# Substitutions in a minibinder against a fungal histidine kinase

The target was a signal transduction histidine kinase from Basidiomycota, possibly a single domain of it: MPDKATPAKPDKKAEEKKYEEALPSKPNIIDVEVFNQIRDMDGDDEDEGAEGGGHEFSKGIVWGFFEQAESTFEQMEEAIAAKDLPKLSGLGHFLKGSSAALGIIRVQASCEKMQHYGHLRDEEAGEPLKADEALKRIKELLEKCKADYEDAKKWMEELYEEDA

The starting design was a minibinder of 79 residues: SPRINRIVKEIEIKLLLAMYYNKKGDKEKVRKYLEEVKELLKEVEEYINENPEETEDMKYLRFMFEMFKAIVASLEAKL

The two are predicted to dock like this:
Amino acid sequence: MPDKATPAKPDKKAEEKKYEEALPSKPNIIDVEVFNQIRDMDGDDEDEGAEGGGHEFSKGIVWGFFEQAESTFEQMEEAIAAKDLPKLSGLGHFLKGSSAALGIIRVQASCEKMQHYGHLRDEEAGEPLKADEALKRIKELLEKCKADYEDAKKWMEELYEEDA
Amino acid sequence: SPRINRIVKEIEIKLLLAMYYNKKGDKEKVRKYLEEVKELLKEVEEYINENPEETEDMKYLRFMFEMFKAIVASLEAKL
Repeated sequence: MPDKATPAKPDKKAEEKKYEEALPSKPNIIDVEVFNQIRDMDGDDEDEGAEGGGHEFSKGIVWGFFEQAESTFEQMEEAIAAKDLPKLSGLGHFLKGSSAALGIIRVQASCEKMQHYGHLRDEEAGEPLKADEALKRIKELLEKCKADYEDAKKWMEELYEEDA
Repeated sequence: SPRINRIVKEIEIKLLLAMYYNKKGDKEKVRKYLEEVKELLKEVEEYINENPEETEDMKYLRFMFEMFKAIVASLEAKL
């Protein structure tokens, strides 16, 4: 009788990523198909670093994103106080790119809206916005974006089993 | 442009890695990624110079370019 007790996890140090178990699905938070593309790079550039886990490359990208996002949120707060809508549009575009690369869906969506509000546009309504209305919407959107960011950060921290 | 979009995404990834290794104190990896980013920024700068119009797409690209340069400068100051 063949024993079906296969290894519980693939050997990630020397093997291709083809055998890696699928990531837990978080369809409202993380697009795992997008994020898996980042995880697949772990197999191509194995560092035998201090972590010992074999995911140093993708972890580096993810933790780098945490630093960048939190810095960008601070810049957004400053731009709101300065009523600098063009800067808010640019900061939204900047964080949208990073969020999209990691599959962080809700942050990506909020940043896209902020990008358009900073140009006095509501793409869903198709009508221009007055500056005061745009700022009001951006303030509310930033609070939502920070909350969605914390949800994504918690998911990532649990995935890598680092710093809860 | 698809080419510029790919270059921007590559810069984003490499800067994230540079920020991570800066926090870890691995200055050699920081230098490696920053040198790669600076080469890519030259390509972005060429594209900007070839497209002097103030279209919406170009306004965003110029903002991204200045943002990337600021991050590079901040990390270089810490080496």

The site was a helical surface, met by helices 1 and 3 of the binder. From helix 1, I13, L16, L17 and Y20 covered the patch around target G60, I61 and G64, while binder K23 and K24 formed salt bridges with target E67 and E56, respectively. From helix 3, F63, M64, M67 and I71 lay along the stretch containing target G90, L91 and F94.

All structures and outcomes described here were computed, and none was confirmed by experiment. Each mutant carried one substitution, chosen by a script, and was compared with the incumbent, the best design up to that point.

## M19->H

As far as predicted binding went, M19->H was detrimental. The methionine, on binder helix 1, had rested against target Q68, and with histidine there the binder could not be placed reliably. A flexible, nonpolar chain may have fitted that spot better than a polar ring. The starting design remained the incumbent.

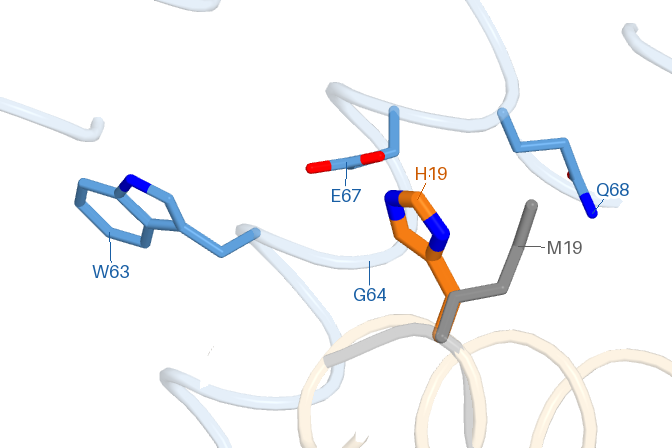
M19->H overlaid on the incumbent's pose, with the old side chain gray, the new one orange and target W63, G64, E67 and Q68 blue. In every panel, a dashed line is a polar contact in that particular model; the text counts only contacts that most of the models share.

## L17->F

L17->F was evaluated for its computed effect on binding, and the call was unfavorable. The leucine, on helix 1, had fitted against target F57, G60 and I61, whereas the mutant's position was uncertain. Glycine lets a neighboring helix approach closely, so perhaps there was too little room for a ring. Leucine stayed.

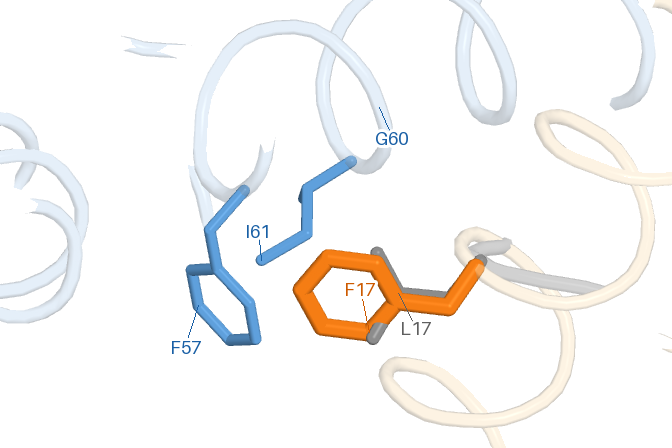
L17->F overlaid on the incumbent's pose, with target F57, G60 and I61.

## Y60->S

With Y60->S installed, the design was predicted to be an inferior binder. The tyrosine, on helix 3, had leaned on target H93 and Q115. Serine gave no dependable model of the complex and was dropped; it probably surrendered that packing without supplying anything in exchange.

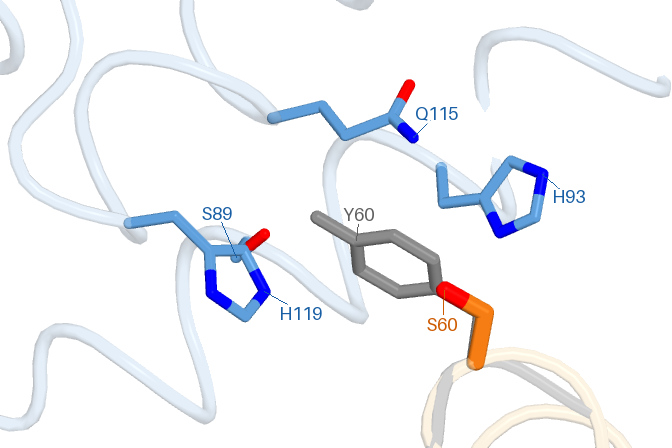
Y60->S overlaid on the incumbent's pose, with target S89, H93, Q115 and H119.

## K29->Y

In mutant K29->Y, modelled binding was diminished. The lysine sat on binder helix 2 and had no persistent contact with the target, yet replacing it left the docking uncertain. The contacts did not explain this result, and lysine was retained.

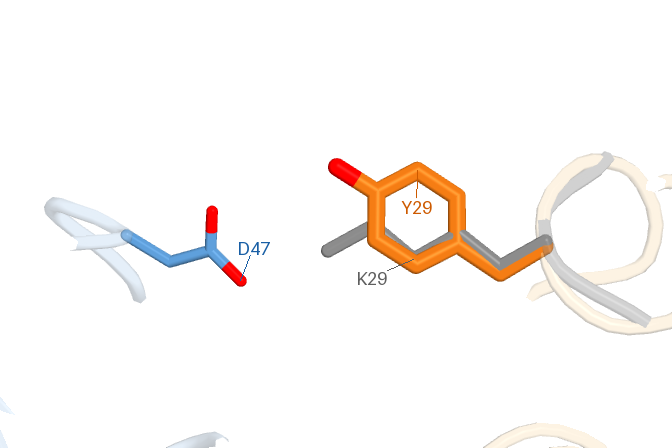
K29->Y overlaid on the incumbent's pose, with target D47.

## K9->D

For expected binding, K9->D was detrimental. This helix 1 lysine had no stable partner on the target, and the mutant had no well-defined placement, so no particular contact accounted for the decline. The charge reversal was discarded.

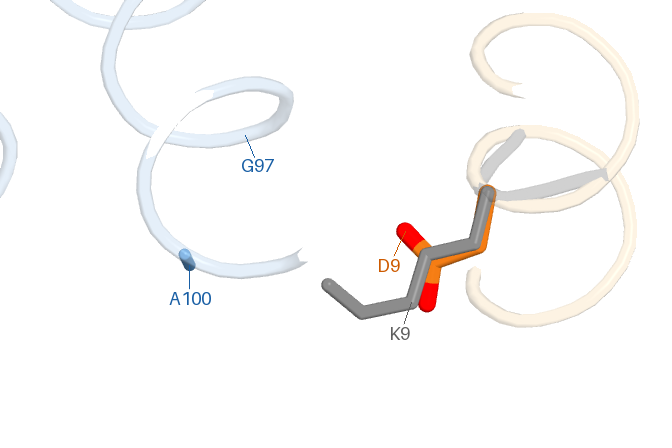
K9->D overlaid on the incumbent's pose, with target G97 and A100.

## E56->L

The prediction for E56->L was unfavorable. Binder E56, on helix 3, had only grazed target H119, but with leucine the arrangement of the complex became doubtful. The loss of negative charge may have mattered more than that light contact suggested. Glutamate stayed.

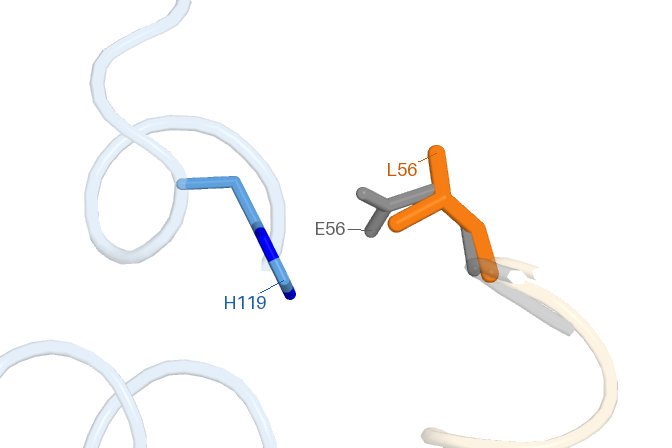
Binder E56->L overlaid on the incumbent's pose, with target H119.

## M19->I

With M19->I in place, the predicted binding was inferior. It was unclear where this mutant sat, and therefore whether helix 1 still met target Q68. Isoleucine is nonpolar but branches near the backbone, so this result and the histidine one together suggested a need for methionine's reach and flexibility. The starting design was still the incumbent.

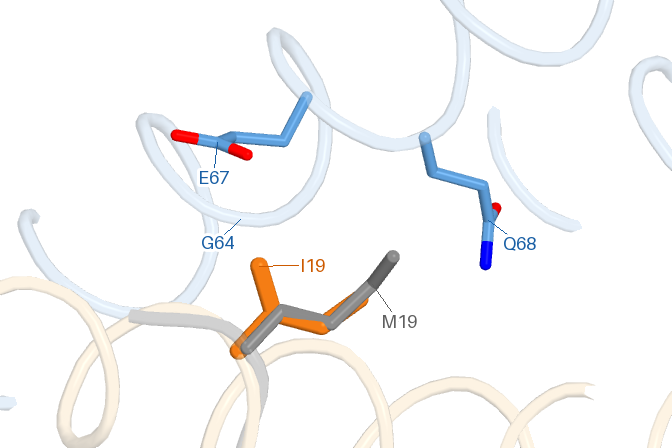
M19->I overlaid on the incumbent's pose, with target G64, E67 and Q68.

## Y60->D

Mutant Y60->D showed enhanced binding in the prediction. Aspartate kept the packing against target H93 and formed a hydrogen bond to target Q115, which tyrosine had simply lain against. A turn away on helix 3, binder E56 gained a salt bridge with target R121.

Since serine had fared worse than tyrosine, smaller size alone was an unlikely explanation. More plausibly, the carboxylate offered a well-placed acceptor for the glutamine amide. This mutant became the incumbent.

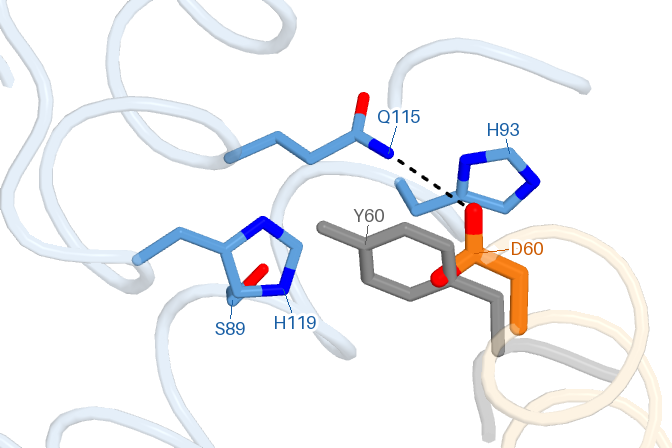
Y60->D with target S89, H93, Q115 and H119.

## E12->R

As far as computed binding went, E12->R was highly beneficial. The glutamate, on helix 1, had only rested on target G97. Arginine preserved that contact and added hydrogen bonds to target S98 and the backbone of target F94.

Arginine is long and ends in hydrogen bond donors, so it can satisfy oxygen atoms that glutamate cannot, which probably explained the gain. The salt bridge from binder E56 to target R121 was lost along the way. R12 was carried forward with D60.

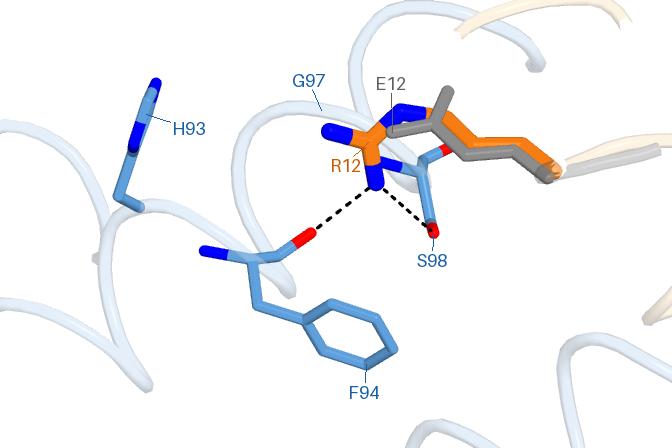
E12->R with target H93, F94, G97 and S98.

## L16->F

L16->F was assessed for its modelled effect on binding, and the call was favorable. The leucine, on helix 1, had nestled among target I61, G64, F65 and Q68. Phenylalanine kept all of these and reached target S98 and L102 as well, apparently filling the space between the target helices more completely.

Binder R12 now also packed against target S98, and binder E56 recovered its salt bridge with target R121, although binder I71 lost contact with target F94. F16 joined R12 and D60 in the incumbent.

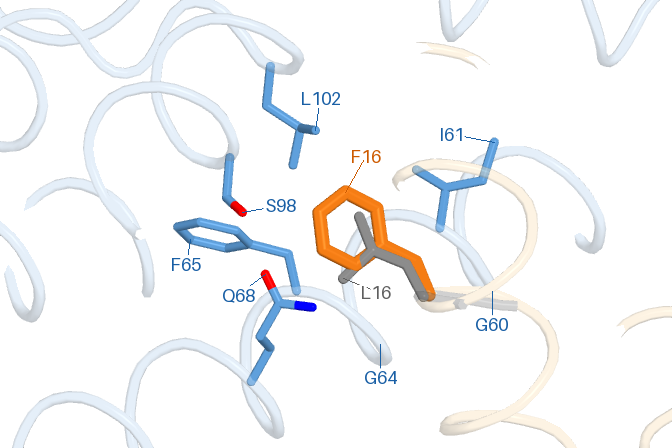
L16->F with target I61, G64, F65, Q68, S98 and L102.

## E56->H

With E56->H installed, the design was predicted to be a far inferior binder. In the incumbent, this helix 3 glutamate lay against target H119 and paired with target R121; the mutant yielded no trustworthy complex. Histidine, like leucine before it, lacked the negative charge that seemed to suit this corner of the target. Glutamate was kept.

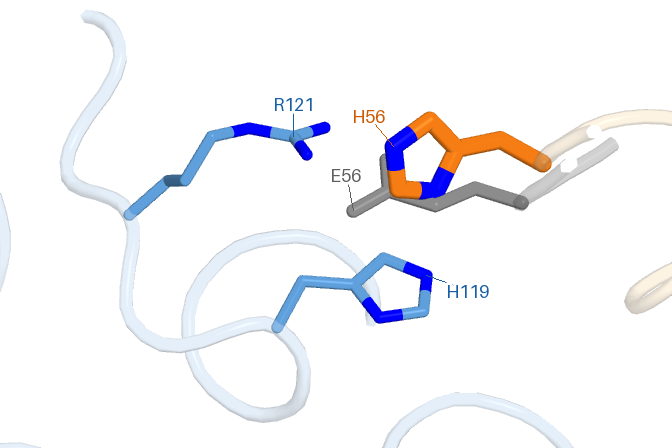
Binder E56->H overlaid on the incumbent's pose, with target H119 and R121.

## K59->E

In mutant K59->E, predicted binding was essentially preserved. Neither lysine nor glutamate at this position on binder helix 3 engaged the target consistently, which fitted its tolerance of a charge reversal. The incumbent was left unchanged.

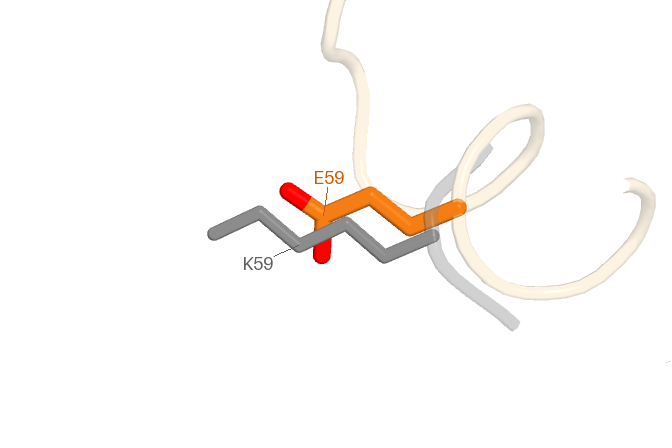
Binder K59->E, with no target residue near enough to be drawn.

## F16->M

In terms of expected binding, F16->M was detrimental. Methionine still reached from helix 1 to target I61, G64, F65, S98 and L102, but no longer to Q68. Binder I71 regained target F94, while binder R12 lost its packing on target S98 and binder E56 its salt bridge with target R121. A flexible chain perhaps seated the binder less firmly than the broad, rigid ring, which was retained.

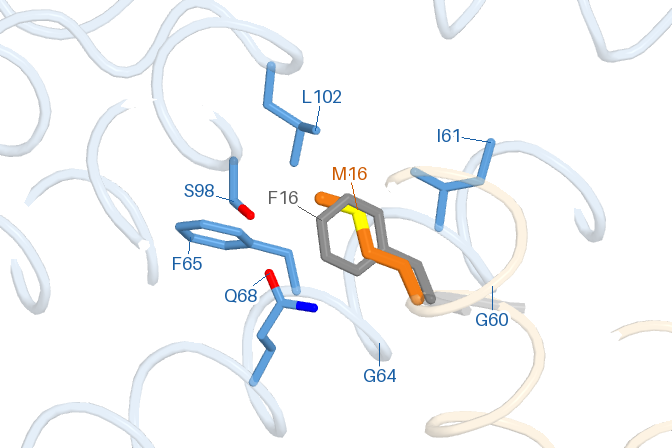
F16->M with target I61, G64, F65, Q68, S98 and L102.

## D60->Y

The computed verdict on D60->Y was strongly unfavorable. Restoring the original residue on helix 3 removed the aspartate that touched target H93 and hydrogen bonded to target Q115, and the binder's position became uncertain. Tyrosine had been accommodated in the starting design, but R12 and F16 evidently did not make aspartate dispensable. D60 stayed.

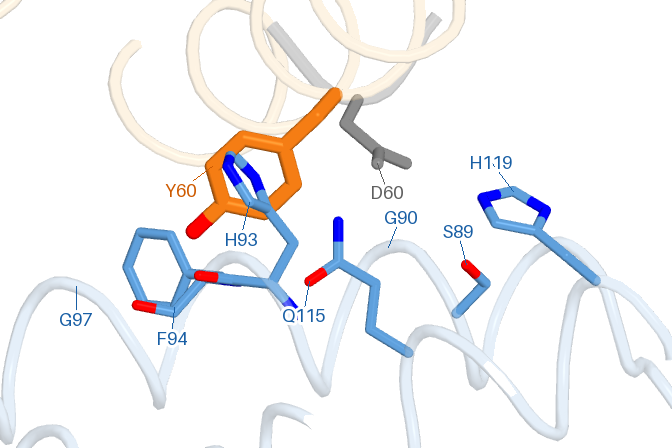
D60->Y overlaid on the incumbent's pose, with target residues including H93, F94, Q115 and H119.

## F16->Y

With F16->Y in place, modelled binding was far inferior. The substitution added only a hydroxyl to the helix 1 ring lodged among target I61, F65, L102 and their neighbors, yet no reliable binding mode emerged. That largely nonpolar space may have lacked either the room or a suitably placed partner for the hydroxyl. Phenylalanine was kept.

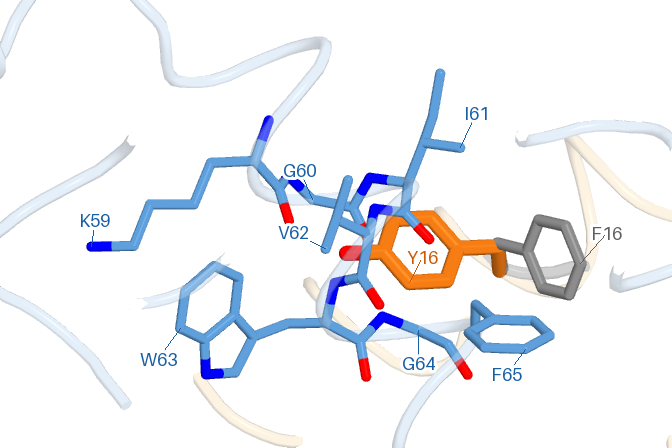
F16->Y overlaid on the incumbent's pose, with target residues K59 through F65.

## D60->H

Mutant D60->H showed greatly diminished binding in the prediction. The complex was too uncertain to tell whether helix 3 kept its contacts with target H93 and Q115. Histidine, serine and tyrosine can all form hydrogen bonds, so the advantage of aspartate probably lay in its charge or its particular geometry. The incumbent stood.

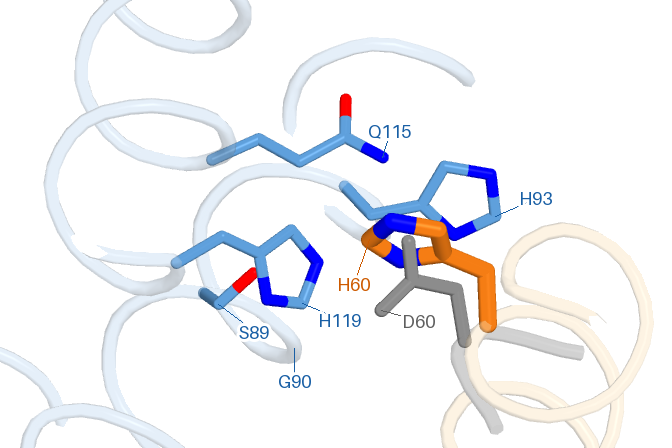
D60->H overlaid on the incumbent's pose, with target S89, G90, H93, Q115 and H119.

## The design with E12->R, L16->F and Y60->D

The best design overall carried E12->R, L16->F and Y60->D. It was predicted to bind far better than the starting design, and its interface was modelled with confidence.

Its sequence was: SPRINRIVKEIRIKLFLAMYYNKKGDKEKVRKYLEEVKELLKEVEEYINENPEETEDMKDLRFMFEMFKAIVASLEAKL

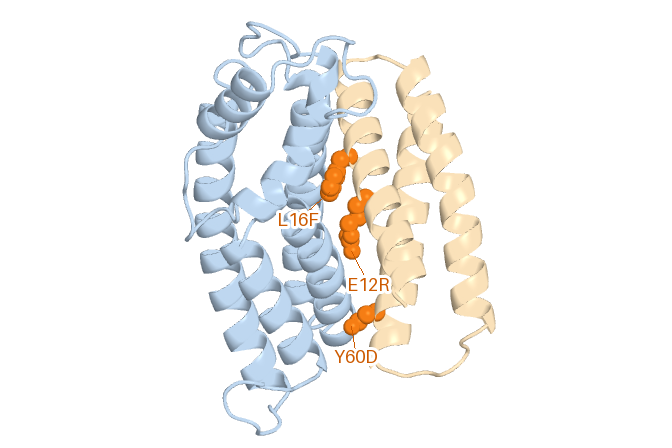
The whole final complex, with the target pale blue, the binder pale orange and the substituted binder side chains R12, F16 and D60 as orange spheres.

## What this target wanted from a binder

On binder helix 1, the predictions favored arginine at position 12, a long donor able to reach target S98 and the backbone of target F94. At position 16 they favored a nonpolar aromatic ring spanning from target I61 and F65 to L102; leucine, methionine and tyrosine all fell short of phenylalanine. Leucine was preferred to phenylalanine at position 17, and methionine to histidine or isoleucine at position 19.

On binder helix 3, they favored acidic residues: aspartate at position 60, facing target H93 and Q115, and glutamate at position 56, facing target H119 and R121. Further along, binder F63, M64, M67 and F68 formed a hydrophobic surface over the region around target L91 and F94. These were never varied, nor were binder I13, Y20 and K23, which met target I61, E56 and E67, respectively, so their roles rested on modelled contacts alone.

The predictions argued most strongly against a hydroxyl on the ring at binder position 16 and against replacing the acids at positions 56 and 60. They also counseled care away from the obvious contacts: binder K59 tolerated glutamate, but K9->D and K29->Y each weakened predicted binding even though neither lysine had a lasting hold on the target.